User: How can a nanobody grip a helical surface where greasy side chains lie among charged and polar ones? The target is an HP0495 family protein from Helicobacter.

Target sequence: MRHIEGKPNIIYPCKWEFRIIGESQERLTTIIQELVQKPYNLIIKNHSSKGRFISMHLDVEVIDETERNSIYSALSSHPEVKMVL

Starting nanobody: QVQLQESGGGLVQAGGSLRLSCAASGTGFIVPRMGWYRQAPGKEREFVATIAFLGGTKYADSVKGRFTISRDNAKNTVYLQMNSLKPEDTAVYYCAVRVLSLSRDSKVYDYWGQGTQVTVSS

Computed backbone of the complex, before any changes:
Amino acid sequence: MRHIEGKPNIIYPCKWEFRIIGESQERLTTIIQELVQKPYNLIIKNHSSKGRFISMHLDVEVIDETERNSIYSALSSHPEVKMVL
Amino acid sequence: QVQLQESGGGLVQAGGSLRLSCAASGTGFIVPRMGWYRQAPGKEREFVATIAFLGGTKYADSVKGRFTISRDNAKNTVYLQMNSLKPEDTAVYYCAVRVLSLSRDSKVYDYWGQGTQVTVSS
């Protein structure tokens, strides 16, 4: 969730971090590779809780707010992606 | 299952235009990438253009500036606007799509259309 009111302006292009939550590292990695079709860095949080979910951090340069929102929407479109922060 | 329906081929004089369409229909998938390839008689199939889910495009050098690829994500349809056509563009044009299954397995598949003939007369 993003605050609109009173936030500092984001200067683009910039590096943006998406936090992606799901149940399977393999399935999340495939989805990210297929839907995020530009260079990125992906970090898998293997030391997070040993529960049902896995957290992955996706670092990608975004050129403007439209591109950032498009990546968010693409990732959120797959049911195996349980949350995108 | 994915079903592909191509249209828009035909005969056109040099300098003319054609618009190809390819619709990917069915349920249970997203289409991360769509594109066009072509094959002239006696030649290998060659890349023409591709478009990603987020809108990024890539073109073969031989068609840059003359062809424009686009897609409608709501219809899972890819288009190829071909302008300033030359006899060298004569080929069978194949739609190619990559699908990502919405099932738990999240598998990726590649599908090819049956092809549509484009003939450019001089």
């Amino acid at each position: 969730m993003r605050h609109i009111e009173g936030k500092p302006n984001i200067i683009y292009p910039c590096k943006w971090e998406f936090r992606i939550i799901g149940e399977s590292q393999e399935r999340l990695t495939t989805i990210i590779q297929e839907l995020v079709q530009k260079p990125y860095n992906l970090i898998i949080k293997n030391h997070s809780s040993k529960g049902r979910f896995i957290s992955m951090h996706l670092d990608v340069e975004v050129i403007d707010e439209t591109e950032r929102n498009s990546i968010y929407s693409a990732l959120s479109s797959h049911p195996e992606v349980k949350m995108v922060l | 299952q994915v079903q592909l329906q191509e249209s828009g081929g035909g005969l056109v004089q040099a300098g003319g235009s054609l618009r190809l369409s390819c619709a990917a229909s069915g349920t249970g998938f997203i289409v991360p990438r769509m594109g066009w390839y072509r094959q002239a008689p006696g030649k290998e199939r060659e890349f023409v253009a591709t478009i990603a889910f987020l809108g990024g495009t890539k073109y073969a050098d031989s068609v840059k500036g003359r062809f424009t690829i686009s897609r409608d994500n709501a219809k899972n349809t890819v288009y190829l606007q071909m302008n300033s056509l030359k006899p060298e563009d004569t080929a069978v044009y194949y739609c190619a799509v990559r699908v990502l299954s919405l099932s738990r397995d999240s598998k990726v598949y590649d599908y090819w259309g049956q092809g549509t003939q484009v003939t450019v007369s001089s």

Reply: It has to cover the hydrocarbon while leaving the polar groups either water or a new partner. Every structure and binding effect here comes from computation, not measurement. Numbering runs sequentially along each chain, without an antibody scheme.

In the starting model, CDR1 lies against the target's E34, L35 and Q37, and CDR2 against its Q37, S70, I71 and A74. CDR3 reaches target residues including E23, R27, I31, H78 and P79. Each trial mutates the incumbent, the best design so far, and is judged against it.

User: Could D105P boost the binder's affinity for the target?

Reply: Yes, a large boost is predicted, and this becomes the incumbent. The CDR3 aspartate only grazes the target's R27, and proline grazes R27 and E80. Elsewhere, binder I30, R33 and F53 gain contacts with target A74, Q37 and S70, respectively, while binder P32 and L54 lose those with L35 and S70. Proline may help by stiffening the loop and removing a negative charge near E80.

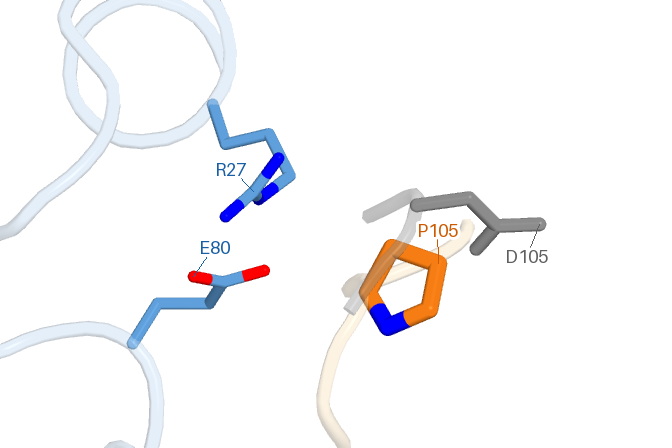
D105P, with the old side chain in gray, the new one in orange and target residues R27 and E80 in blue. In every panel, a dashed line is a polar contact in that particular model; some don't hold up in repeat predictions, and the text doesn't count them.

User: Does S103L leave binding intact?

Reply: No, it severely impairs predicted binding. Either CDR3 residue just brushes the target's H78, P79 and E80, but binder I30, F53 and L54 each lose a contact. Leucine may shift how the whole nanobody sits.

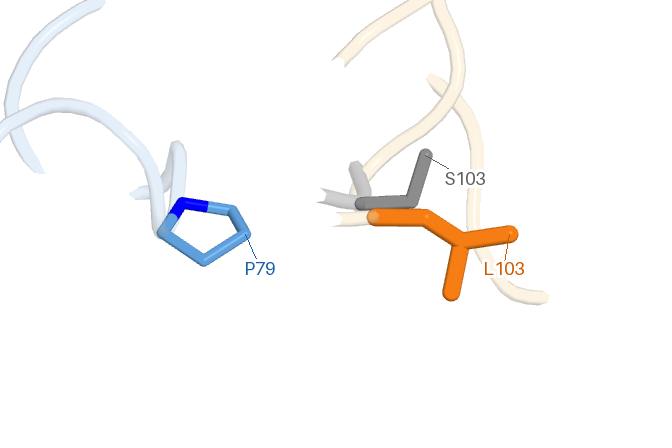
S103L beside target P79.

User: Is S106H likely to make the binder stickier?

Reply: No, it is expected to be far less sticky. In CDR3, serine rests against target I31 and hydrogen-bonds to H78, with a backbone hydrogen bond to E80. Histidine yields no reliable bound arrangement, perhaps because its ring is too bulky here.

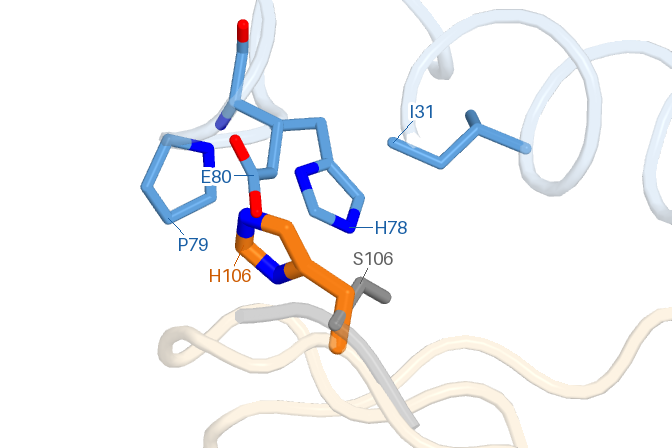
S106H laid onto the earlier design's pose, with target I31, H78, P79 and E80.

User: After P32L, does binding go down?

Reply: Yes, predicted binding falls sharply. The CDR1 proline lies against target E34 and makes a backbone hydrogen bond to Q37. The leucine variant cannot be placed with confidence, so a poor fit of the longer side chain is only a guess.

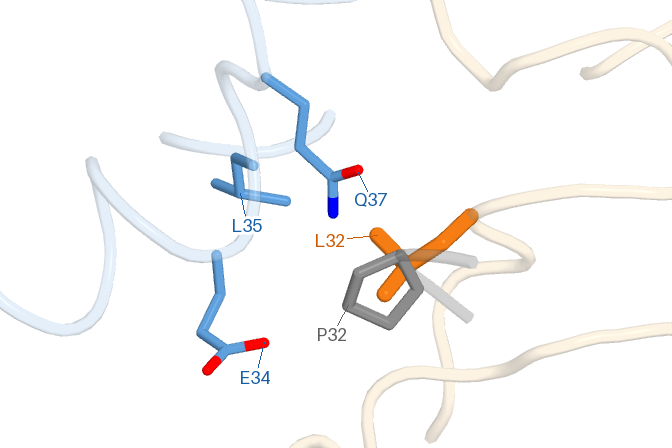
P32L with target E34, L35 and Q37.

User: Could R33Y strengthen binding?

Reply: No, it is predicted to weaken it. This CDR1 arginine hydrogen-bonds to target Q37, whereas tyrosine merely leans on it. Binder F53 gains a backbone hydrogen bond to Q37, and binder L54 loses touch with target E67. Packing seems a poor substitute for arginine's polar contact.

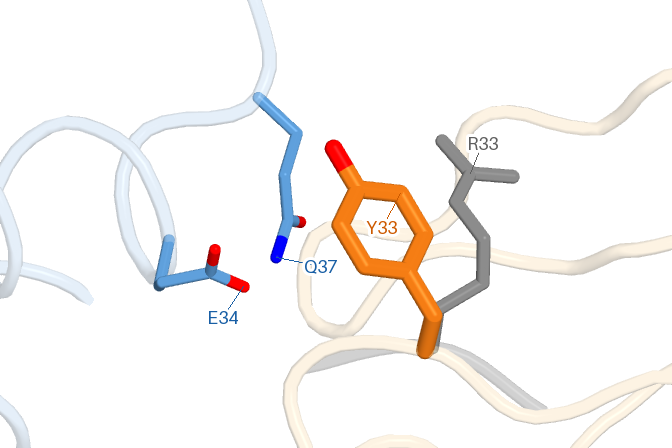
R33Y with target E34 and Q37.

User: Does binding survive P32V?

Reply: Yes, and the prediction improves, so P32V joins D105P in the incumbent. Valine keeps proline's contact with target E34 and the backbone hydrogen bond to Q37. Binder F53 gains target L35, although binder R98 loses its salt bridge to E34 and L100 its packing there. Compact valine may let CDR1 settle in a way leucine cannot.

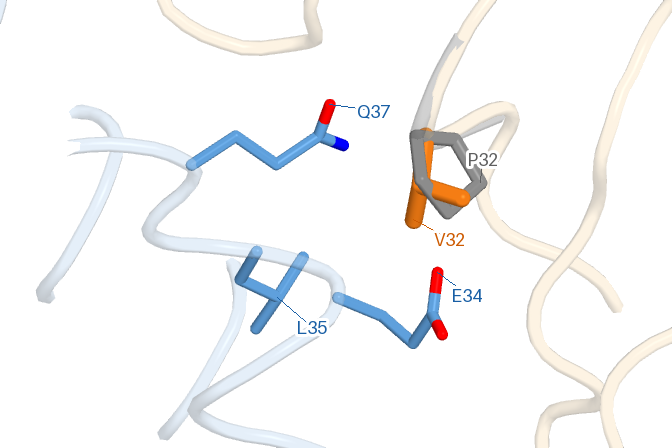
P32V with target E34, L35 and Q37.

User: Is S106N likely to tighten the grip?

Reply: No, predicted binding is about the same, so serine stays. Asparagine trades serine's hydrogen bonds for broader packing against target R27, I31, H78 and E80, and binder R98 regains its salt bridge. These changes may offset one another.

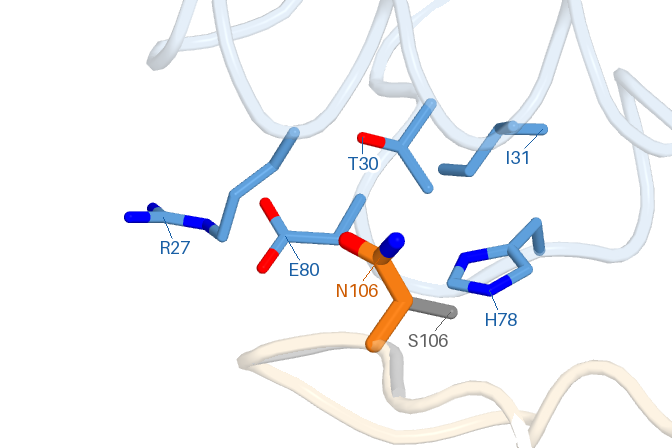
S106N among target R27, T30, I31, H78 and E80.

User: Does binding drop after S101Y?

Reply: No, it stays level in the prediction, and the incumbent stands. Both CDR3 residues make a backbone hydrogen bond to target H78, which may explain why the side chain matters little. Binder R98 regains its salt bridge, while R104 loses one to target E80 and S106 loses its hydrogen bond to H78.

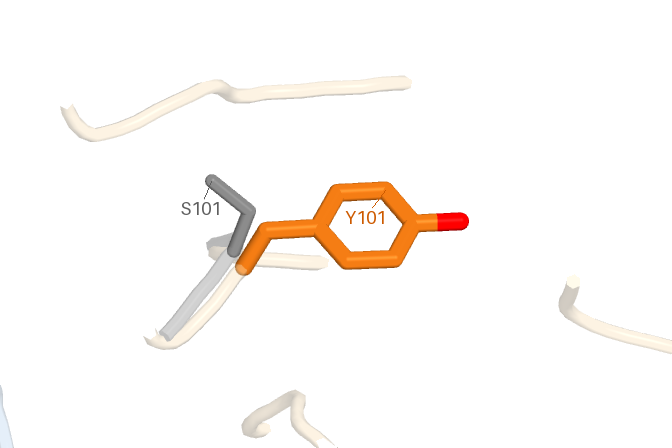
S101Y, with no target residue close enough to draw.

User: Could S103G raise affinity?

Reply: No, computed affinity falls. Glycine skims target H78, P79 and E80 just as serine does, so the contacts do not explain this trial. Extra flexibility might make CDR3 costlier to hold in its bound shape.

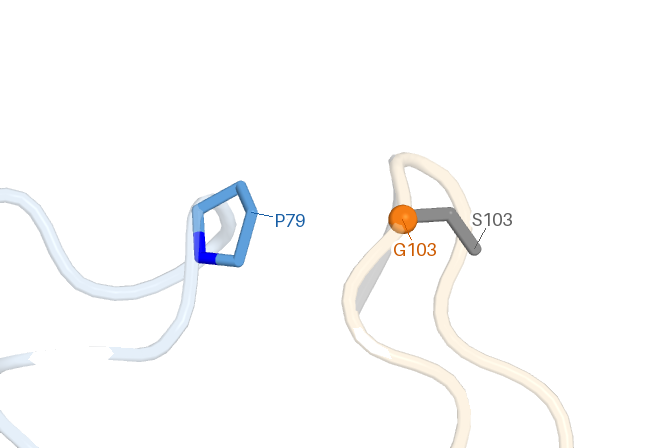
S103G beside target P79.

User: Does L102F preserve binding?

Reply: No, predicted binding suffers badly. Both CDR3 side chains press against target H78 and P79, but binder R104 loses its salt bridge to E80, along with its proximity to the like-charged R27. The ring may displace the neighboring stretch of loop.

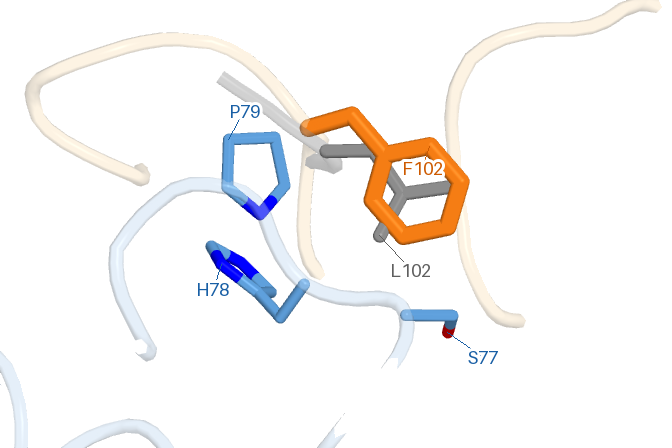
L102F with target S77, H78 and P79.

User: Would L54Y make the binder stickier?

Reply: No, it is modelled as much less sticky. The CDR2 leucine nestles among target V36, K38, E67 and I71. Tyrosine swaps V36 for Q37 and hydrogen-bonds to that residue's backbone. Despite some gains elsewhere, binder V32, A52 and S106 each lose a contact, suggesting that the ring fits only by disturbing all three loops.

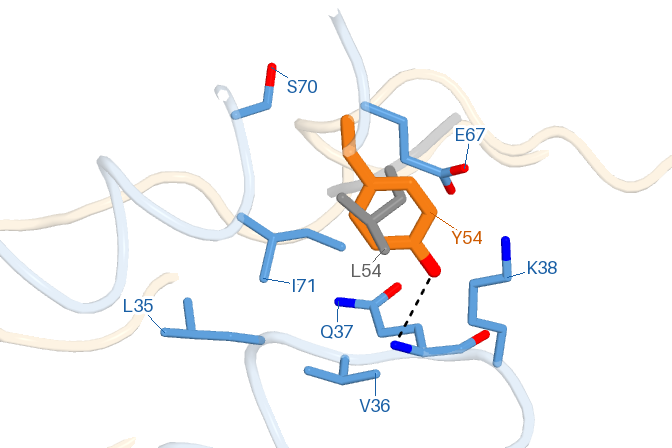
L54Y among target V36, Q37, K38, E67 and I71.

User: With L54I, does binding decline?

Reply: No, predicted binding holds steady, and leucine is retained. Isoleucine keeps the same four target partners and adds a hydrogen bond between its backbone and that of Q37. Binder V32, R98 and L100 gain contacts, while S106 loses its bond to target E80. An aliphatic side chain of this size appears to suit the spot.

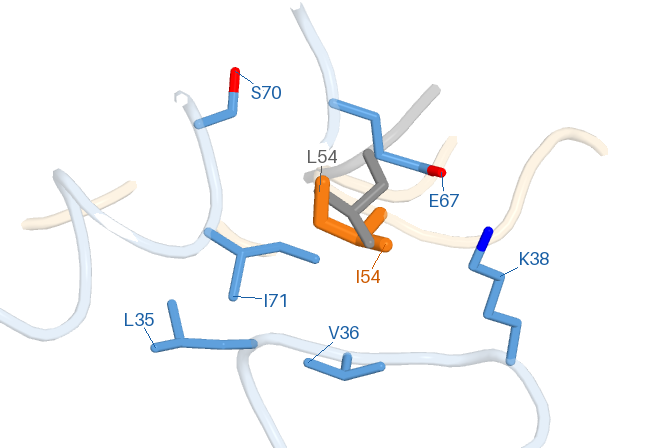
L54I among target V36, K38, E67 and I71.

User: Could V32I boost binding?

Reply: No, a large reduction is predicted. Isoleucine still meets target E34 but loses the backbone hydrogen bond to Q37. One extra carbon may push the backbone out of position, consistent with leucine's poor showing here.

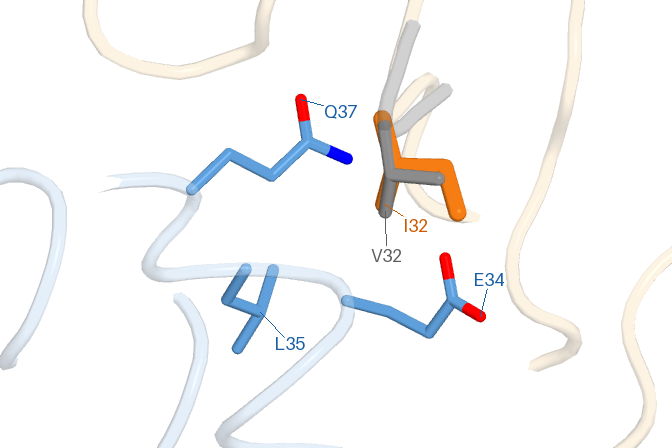
V32I with target E34, L35 and Q37.

User: Does I30S leave binding intact?

Reply: No, it impairs computed binding. This CDR1 isoleucine covers target L35 and A74, whereas serine makes no lasting contact. A small polar group presumably leaves that hydrophobic patch less well buried.

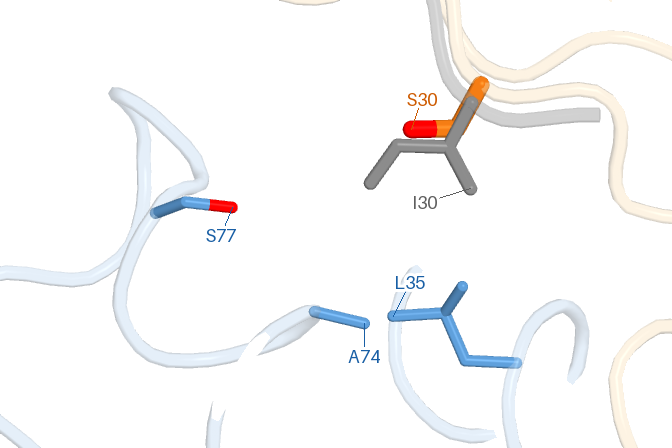
I30S with target L35, A74 and S77.

User: Is R104N likely to give a firmer hold?

Reply: No, a weaker hold is expected. The CDR3 arginine forms salt bridges with target E23 and E80 and lies against P79 and E80. Asparagine retains only the E80 packing. Losing both bridges apparently outweighs any relief from the target's nearby positive R27.

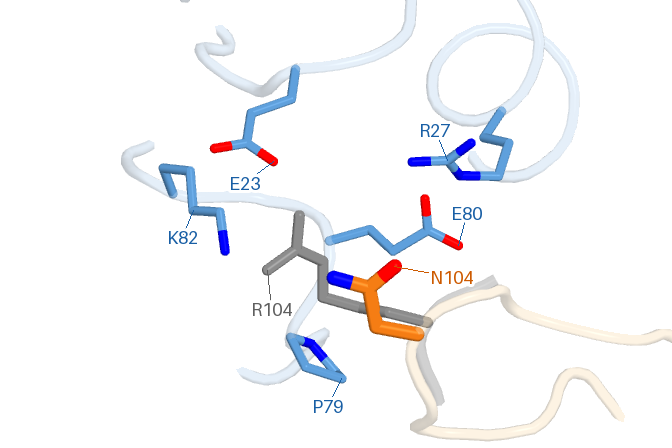
R104N with target E23, R27, P79 and E80.

User: After L54W, does binding go down?

Reply: Yes, steeply, according to the prediction. Tryptophan keeps leucine's target partners and adds a hydrogen bond to the V36 backbone, so the contacts alone do not account for the loss. Together with tyrosine, it suggests that large rings fit poorly here.

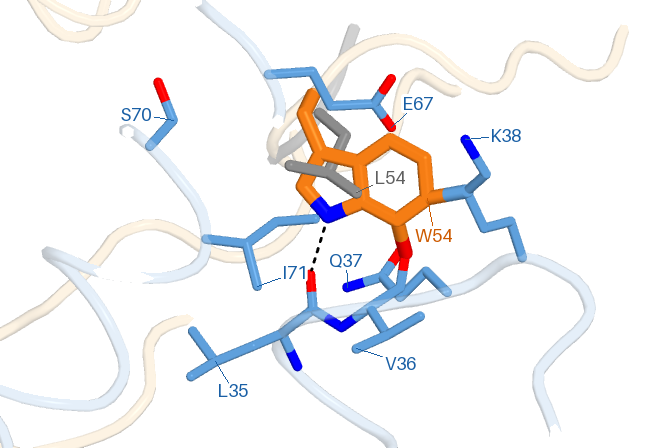
L54W among target V36, K38, E67 and I71.

User: Could R98Y increase affinity?

Reply: No, predicted affinity is far lower. In the incumbent this CDR3 arginine only brushes target E34, and tyrosine finds no stable partner. Binder R33 gives up its hydrogen bond to target Q37 for a salt bridge with E34, hinting that R98 helps balance the local charge.

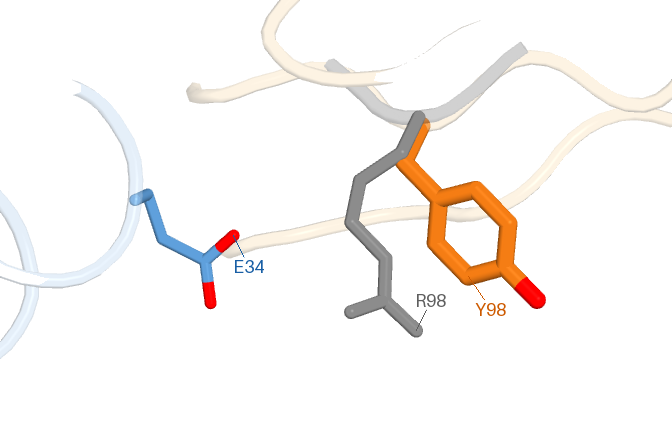
R98Y beside target E34.

User: Does L100I preserve binding?

Reply: Yes, predicted binding is essentially untouched, and the mutation is not carried forward. Both CDR3 residues cover target I31 and L35, with isoleucine exchanging H78 for E34. Binder R98 gains a salt bridge as R104 loses one. Keeping the hydrophobic pair covered may be what counts.

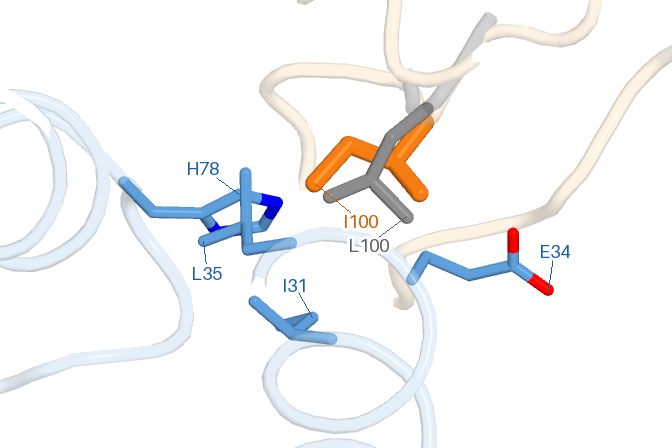
L100I with target I31, E34, L35 and H78.

User: Is R98W likely to make the binder stickier?

Reply: No, it is predicted to be far less sticky. Tryptophan loses arginine's light touch on target E34. Binder F53 also parts from target L35, and binder R104 from E23 and P79. As with tyrosine, the effects spread, so arginine may support the arrangement of the loops.

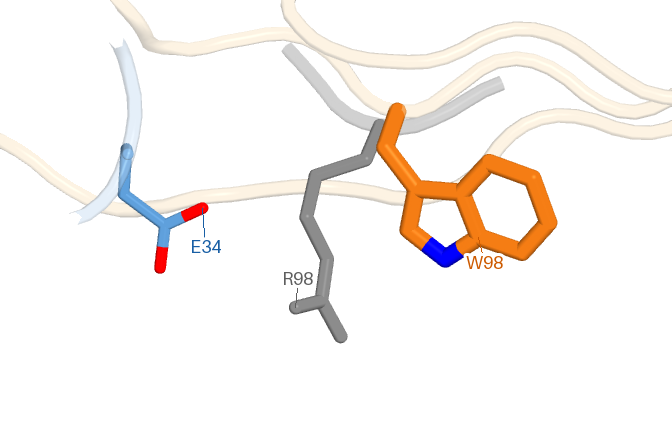
R98W beside target E34.

User: Which design comes out best, and what does this target want?

Reply: The best carries D105P and P32V. It is predicted to bind far better than the start, with a confidently modelled interface.

Final nanobody: QVQLQESGGGLVQAGGSLRLSCAASGTGFIVVRMGWYRQAPGKEREFVATIAFLGGTKYADSVKGRFTISRDNAKNTVYLQMNSLKPEDTAVYYCAVRVLSLSRPSKVYDYWGQGTQVTVSS

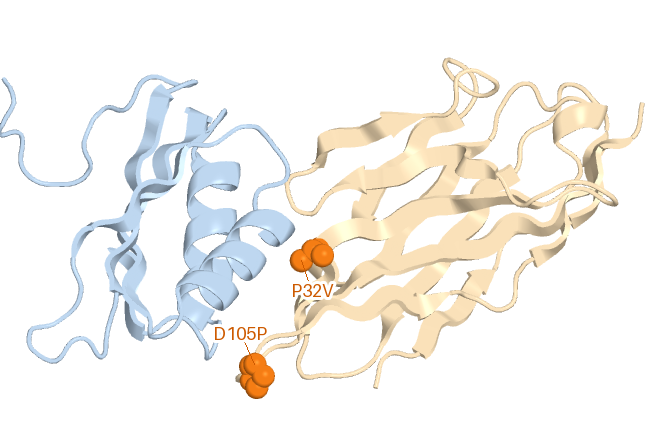
The final complex, with the target in pale blue, the binder in pale orange and the side chains that differ from the start as orange spheres.

The predictions favor closely sized hydrophobic side chains on the binder: I30 over target L35 and A74, leucine or isoleucine at 54 and 100, and L102 against target H78 and P79. Binder F53 adds packing, though no trial probes it. Valine does best of the residues tried at 32, and proline beats aspartate at 105, possibly by shaping CDR3.

Around that packing, they favor polar partners: binder R33 for target Q37, binder R104 for target E23 and E80, and serine or asparagine at 106. Binder R98 and S103 are worth keeping despite their faint contacts.

They argue against aromatic rings at binder positions 33, 54, 98, 102 and 106, leucine or isoleucine at 32, and leucine or glycine at 103. They also disfavor removing the hydrophobic bulk at 30 or the charge at 104. On this surface, an added contact seems to count for less than a side chain that lets all three loops stay seated.